The target was the general odorant-binding protein 57c-like from Myrmicinae.

Target sequence: MKLKCYLKCFMVKSGIINENSNLDVEKVLRYLPYSIQESSRKILHQCKSIQSENTCDKAFQIAICYFKEQPDVCIIM

Starting nanobody, numbered sequentially along the chain: QVQLQESGGGLVQAGGSLRLSCAASRSTSGFILMNWYRQPPGMQRELVATIFMARLTNYADSVKGRFTISRDRARNTVYLQMNSLKPEDTGVYYCNAVGFGRSEDDLYDYWGQGTQVTVSS

In silico complex, binder last:
């Protein structure tokens, strides 16, 4: 849980989520290479709907959802 | 398991530069965060710089404008370029990487052994 809250705090500071771990899809896309932006838009809209009782866990679940569904981000980034 | 090894530390005069390296034993593509921490003599370890997804960076206020974190994916290495060094930058510098655990239920991190940086006045 501590690492999940660290991840959430960094994501909030970067402006890609708010304090309730609600994702700003368009802001995330601005950090991604153009080649994966459209596929990532669809995946992020799916991942942003994830629910959790804990906002640190919500941030973690959104992140893992994206990394699993967009394997090219690990290769390109 | 991933092994992290720091290098590039040493003794340098104030105003000088050093480049620290953190080499990973395996691909770093699975890590969401790579960090540099430092522990000054007699003090607690503190976060110095973070790189998130190879593009988003953040720095401690005390090092902004002087330090730059960067990543070389091909070499599985993260760097910390340290310019305009001050005696206050003296400490042991640690590399830290955060990734997803095997079970996908948690985050997991790895730490290097540290490299000593000493800045003389």
């Amino acid at each position: 849980m501590k690492l999940k809250c660290y991840l959430k705090c960094f994501m909030v500071k970067s402006g890609i989520i708010n304090e309730n771990s609600n994702l700003d899809v368009e802001k995330v896309l601005r950090y991604l290479p153009y080649s994966i932006q459209e596929s990532s838009r669809k995946i992020l809209h799916q991942c942003k709907s994830i629910q959790s009782e804990n906002t640190c866990d919500k941030a973690f679940q959104i992140a893992i959802c994206y990394f699993k569904e967009q394997p090219d981000v690990c290769i390109i980034m | 398991q991933v092994q992290l090894q720091e290098s590039g530390g040493g003794l340098v005069q104030a105003g000088g530069s050093l480049r620290l390296s953190c080499a990973a034993s395996r691909s770093t593509s699975g890590f969401i965060l790579m960090n540099w921490y430092r522990q000054p003599p007699g003090m607690q370890r503190e976060l110095v710089a973070t790189i998130f997804m190879a593009r988003l960076t953040n720095y401690a206020d005390s090092v902004k404008g002087r330090f730059t974190i960067s990543r070389d994916r091909a070499r599985n290495t993260v760097y910390l370029q340290m310019n305009s060094l001050k005696p206050e930058d003296t400490g042991v510098y640690y590399c830290n990487a955060v990734g997803f655990g095997r079970s996908e239920d948690d985050l997991y991190d790895y730490w290097g052994q540290g490299t000593q940086v000493t800045v003389s006045s």

All structures and binding effects were computed, and none was tested by experiment.

## Design 1: Leu107

The first mutation put threonine in place of Leu107, a binder CDR3 residue that touched the target's Leu3, Lys4, Leu7 and Phe60. Grafting it onto the starting nanobody loosened the predicted grip. Threonine kept only Leu3 and Phe60, suggesting that a short, polar side chain covered this largely hydrophobic patch poorly. The starting nanobody remained the baseline, the best design so far.

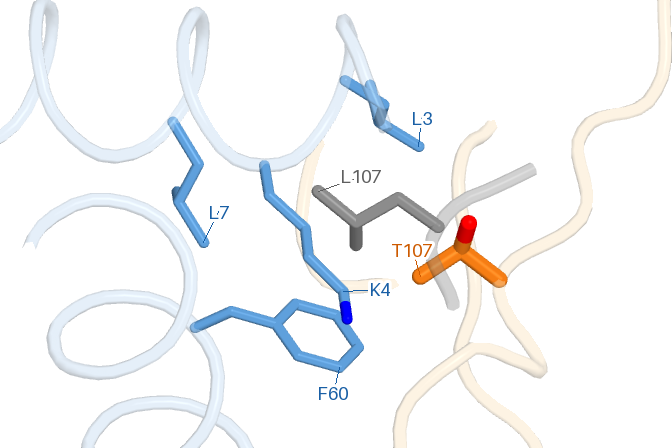
Threonine (orange) in place of Leu107 (gray), with target Leu3, Lys4, Leu7 and Phe60 (blue). Only one of the repeated predictions is pictured each time, with dashes for its possible hydrogen bonds; some don't hold up in repeat predictions, and the text doesn't count them.

## Design 2: Ile32

In CDR1, valine went in place of Ile32, which lay against target Leu7 and Phe67. For this variant, computed affinity held steady, and the baseline stayed. Valine reached only Phe67, so touching Leu7 from here seemed dispensable.

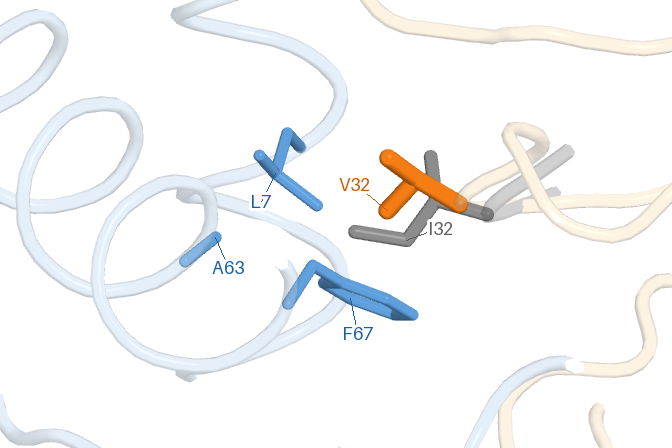
Valine in place of Ile32, with target Leu7, Ala63 and Phe67.

## Design 3: Phe100

Leucine was tried in place of Phe100, whose CDR3 ring met target Phe60, Ala63, Ile64 and Phe67. The call for predicted binding was flat, leaving the baseline unchanged. Leucine retained Phe60 and Ile64; apparently an aromatic ring was not essential.

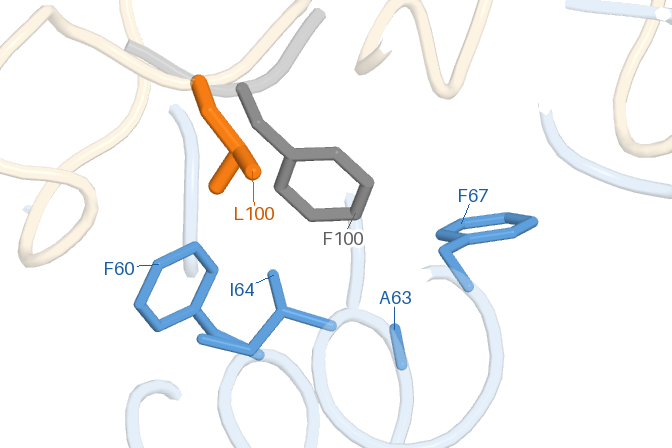
Leucine in place of Phe100, with target Phe60, Ala63, Ile64 and Phe67.

## Design 4: Leu33 and Phe100

Methionine went in place of both Leu33, which touched target Tyr6 and Phe10 from CDR1, and Phe100, on the patch around target Ile64. In silico, the pair was not expected to alter affinity, and it was not kept. Met33 added target Leu7, while Met100 held only Ile64. A gain may have offset a loss, or both mutations may have been neutral.

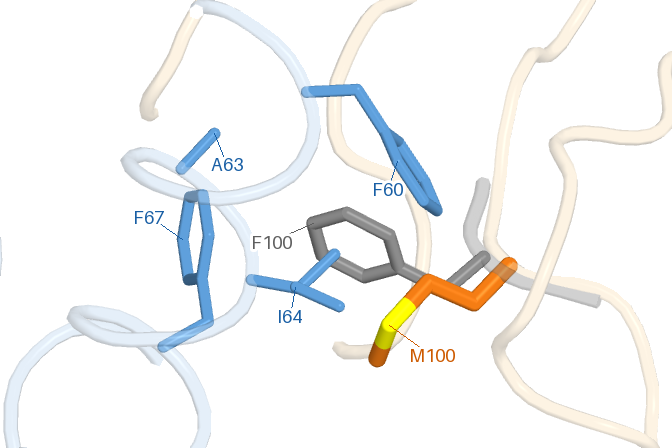
Methionine in place of Phe100, with target Phe60, Ala63, Ile64 and Phe67.

## Design 5: Leu56 and Glu104

This design had arginine in place of Leu56 in CDR2 and aspartate in place of Glu104 in CDR3. The leucine had contacted target Phe10, Ser14 and Tyr31; the glutamate had touched target Ile64 and formed a salt bridge with Lys68. Benchmarked against the baseline, the variant ranked lower for predicted binding. Asp104 preserved its contacts, but Arg56 kept only Tyr31. Poorer packing at position 56 was a plausible cause, though neither mutation was tested alone.

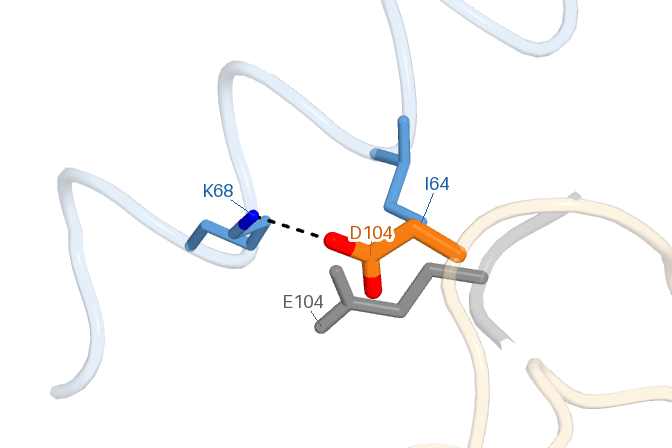
Aspartate in place of Glu104, with target Ile64 and Lys68.

## Design 6: Asn58

Lysine went in place of Asn58, a CDR2 neighbor of target Phe10. Adding it to the baseline left the modeled grip unchanged. Lysine touched both Phe10 and target Ser14, but the extra reach seemed to matter little, and asparagine stayed.

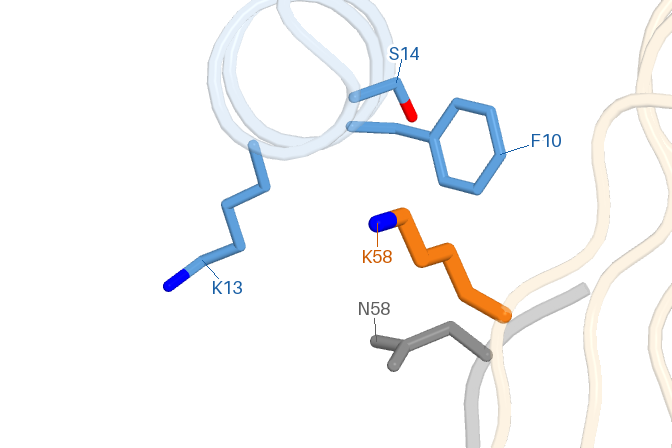
Lysine in place of Asn58, with target Phe10, Lys13 and Ser14.

## Design 7: Thr50

Phenylalanine was tried in place of Thr50, which hydrogen-bonded to target Tyr6 and touched Phe10 from CDR2. Predicted affinity held steady, so the baseline stood. The ring met target Phe10 and Lys13 and gave up the hydrogen bond. Binder Tyr37 bonded to Tyr6 instead, perhaps compensating.

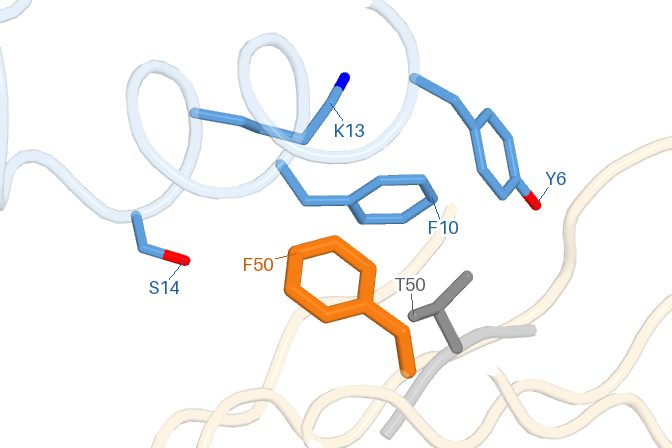
Phenylalanine in place of Thr50, with target Tyr6, Phe10 and Lys13.

## Design 8: Leu56 and Asp106

Glycine in place of Leu56 came with leucine in place of Asp106 in CDR3. Leu56 had rested on target Phe10, Ser14 and Tyr31, whereas Asp106 only grazed target Phe60. The call for modeled binding was sharply down. The binder could not be placed reliably, so its contacts were unknown. Removing leucine's nonpolar surface may have hurt, but either mutation could have been responsible.

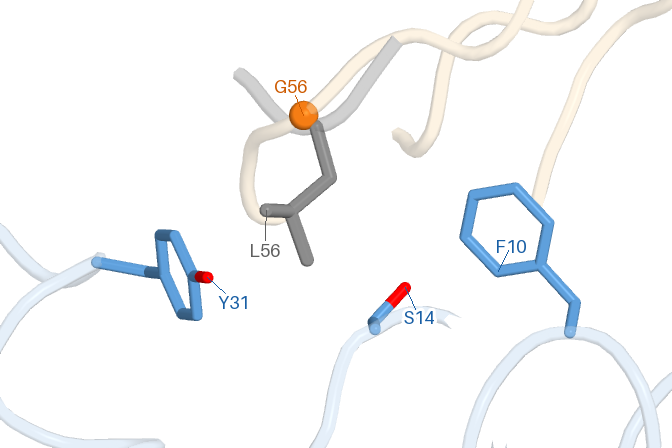
Glycine in place of Leu56, overlaid on the earlier pose, with target Phe10, Ser14 and Tyr31.

## Design 9: Phe31

Isoleucine went in place of Phe31, a CDR1 residue with no consistent target contact. In silico, the mutation was expected to raise affinity, and it entered the baseline. Isoleucine made no consistent contact either. Target Cys74 now met binder Arg73 rather than Ser29, but the contacts did not clearly explain the gain.

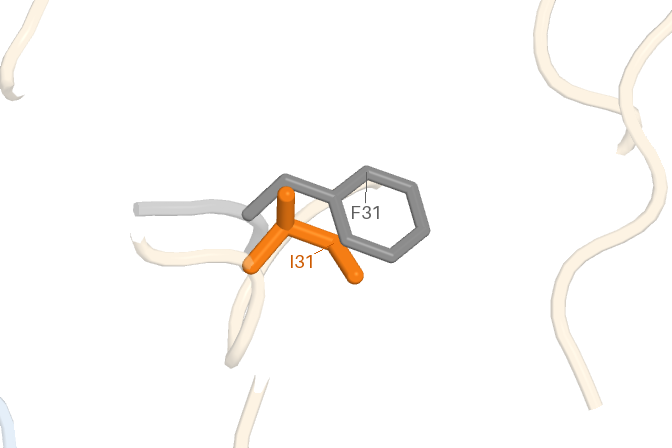
Isoleucine in place of Phe31, with no target residue near enough to draw.

## Design 10: Leu107

Proline was tried in place of Leu107, which still touched target Leu3, Lys4, Leu7 and Phe60. Against the baseline, the variant ranked lower for computed binding. Proline missed Leu7, and binder Glu104 lost its salt bridge to target Lys68. The compact ring probably reached less far and may have constrained CDR3.

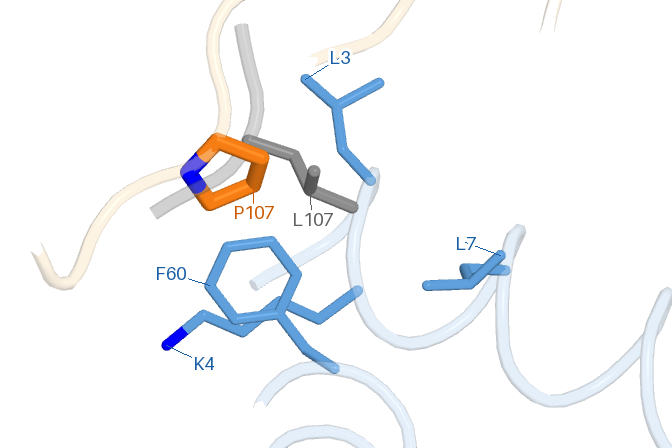
Proline in place of Leu107, with target Leu3, Lys4, Leu7 and Phe60.

## Design 11: Glu104 and Asp109

Aspartate in place of Glu104, the partner of target Ile64 and Lys68, accompanied tyrosine in place of Asp109, which touched target Leu3. Grafting these CDR3 mutations onto the baseline weakened its predicted grip. Tyr109 kept Leu3, but the salt bridge disappeared, as did binder Asp105's backbone hydrogen bond to target Lys4. Aspartate had maintained the bridge in design 5, so its shorter length alone seemed an incomplete explanation.

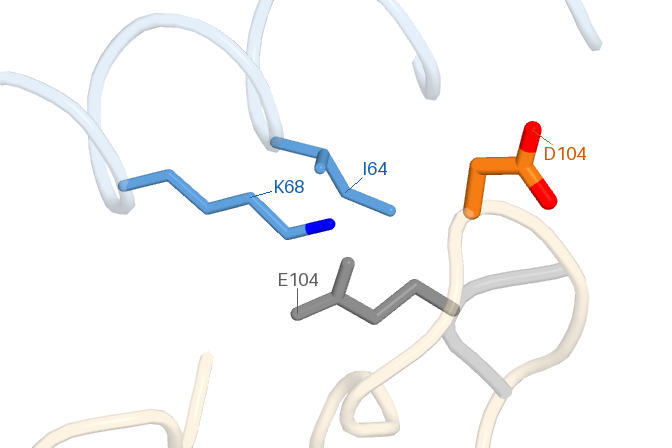
Aspartate in place of Glu104, with target Ile64 and Lys68.

## Design 12: Thr28

In CDR1, isoleucine went in place of Thr28, which had no stable target contact. For this variant, predicted affinity improved, making it the baseline. Binder Ile28 and Ile31 formed backbone-to-backbone hydrogen bonds with target Met77 and Ile75, respectively. Binder Met34 also met Ile75, and Phe52 reached target Ile16. Since the new bonds used no side chains, isoleucine may have favored a loop shape that fitted the target's C-terminal tail.

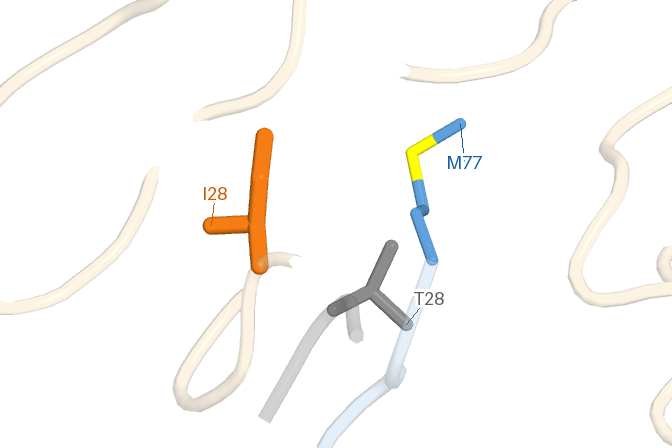
Isoleucine in place of Thr28 near target Met77, with the old binder overlaid on the new pose.

## Design 13: Leu33

Aspartate was tried in place of Leu33, which sat against target Tyr6 and Phe10. Here the prediction was that binding went far down. No dependable binding arrangement emerged. A likely reason was the cost of stripping water from a charged group to bury it against aromatic rings.

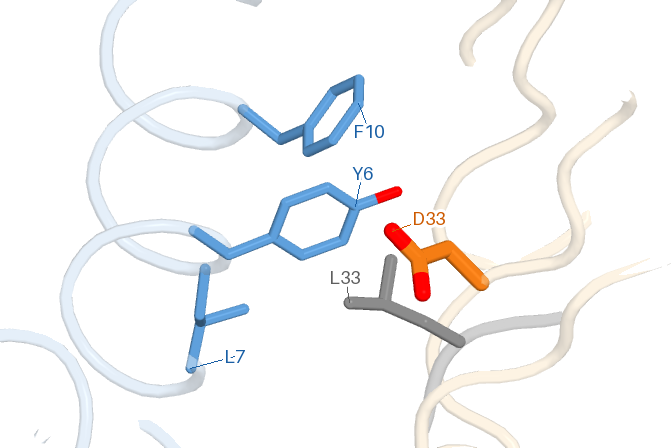
Aspartate in place of Leu33, with target Tyr6, Leu7 and Phe10.

## Design 14: Ser27 and Val98

This design put tyrosine in place of Ser27 in CDR1 and alanine in place of Val98 in CDR3. Serine had hydrogen-bonded to the backbone of target Met77, while valine only brushed target Leu3. In silico, the pair was expected to lower affinity greatly. Tyr27 merely grazed Met77, and Ala98 stayed marginal. Binder Leu33 and Leu107 also lost target Phe10 and Leu7, respectively, suggesting a wider disturbance that could not be assigned to either mutation.

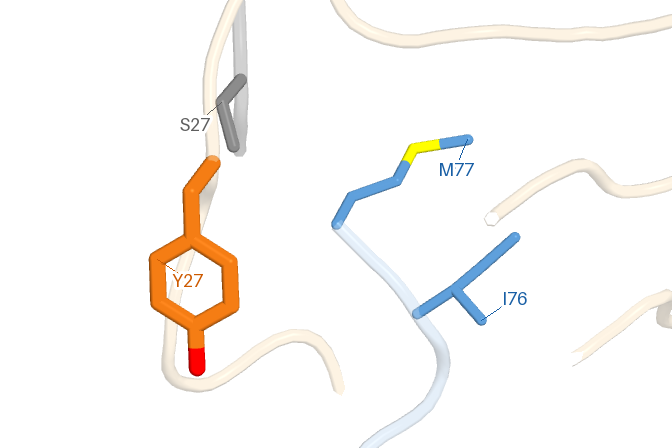
Tyrosine in place of Ser27, with target Ile76 and Met77.

## Design 15: Phe52 and Glu104

Leucine in place of Phe52 was combined with methionine in place of Glu104. The CDR2 ring had nestled among target Leu7, Phe10, Met11, Ile16 and Phe67; the glutamate had met target Ile64 and Lys68. Compared with the baseline, the variant ranked lower for predicted binding. Leu52 retained only Phe10, and Met104 touched Ile64, Phe67 and Lys68 without a salt bridge. The binder shifted, losing its backbone bond to target Ile75. Reduced packing, lost charge pairing or both could have mattered.

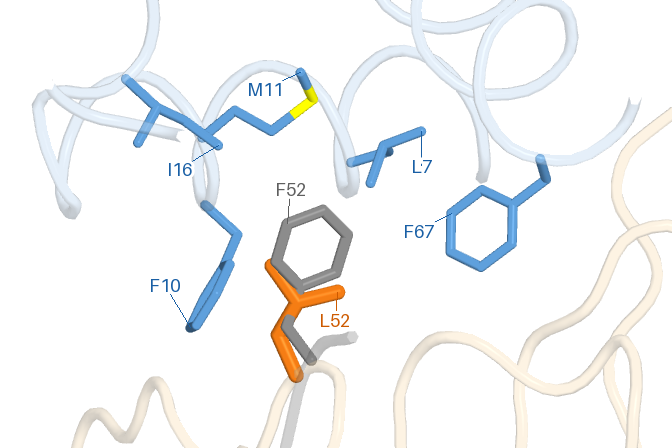
Leucine in place of Phe52, with target Leu7, Phe10, Met11, Ile16 and Phe67.

## Design 16: Asn58 and Asp109

Glutamine went in place of Asn58, by now only skimming target Phe10 and Lys13, and serine in place of Asp109, beside target Leu3. Grafting both onto the baseline improved its modeled grip, and both were kept. Gln58 settled against Phe10 and Lys13 and hydrogen-bonded to target Ser14, while Ser109 retained Leu3. The longer amide may have helped, as may removing a charge beside leucine.

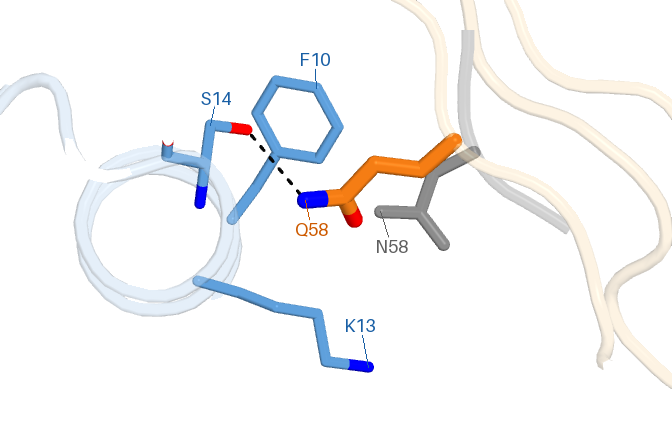
Glutamine in place of Asn58, with target Phe10, Lys13 and Ser14.

## Design 17: Leu107

Proline in place of Leu107 was tried on the updated baseline, where leucine still met target Leu3, Lys4, Leu7 and Phe60. Predicted affinity declined steeply. Proline again missed Leu7, as threonine had, while binder Ala24 and Ile31 lost target Ile76. All three designs at this position pointed to the value of leucine's reach.

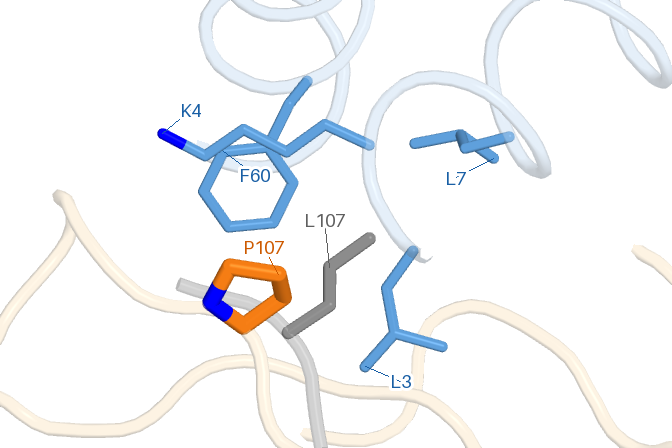
Proline in place of Leu107, with target Leu3, Lys4, Leu7 and Phe60.

## What the predictions favored

Design 16 was best overall, ranking far above the start for predicted binding. It carried isoleucine in place of both Thr28 and Phe31, glutamine in place of Asn58 and serine in place of Asp109.

Final sequence: QVQLQESGGGLVQAGGSLRLSCAASRSISGIILMNWYRQPPGMQRELVATIFMARLTQYADSVKGRFTISRDRARNTVYLQMNSLKPEDTGVYYCNAVGFGRSEDDLYSYWGQGTQVTVSS

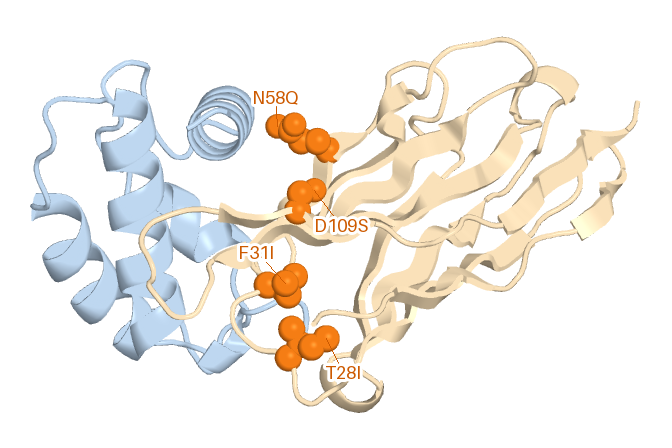
The final complex, with the target pale blue, the binder pale orange and mutated side chains as orange spheres.

The predictions favored hydrophobic binder side chains on the target's helices: leucine at 107 reaching target Leu7, a nonpolar residue at 33 and, judging from paired mutations, phenylalanine at 52 and leucine at 56 around target Phe10. They also favored isoleucine at 28 and 31, with CDR1's backbone bonded to the target's tail, although of the two only Ile31 kept its bond in the final model. The preferred polar residues were glutamate at 104 facing target Lys68, and glutamine at 58 together with serine at 109.

Binder positions 32, 50 and 100 tolerated the replacements tried. The predictions argued against aspartate at 33 and threonine or proline at 107, and against combinations that gave up packing at 52 or 56, the salt bridge at 104 or the serine at 27.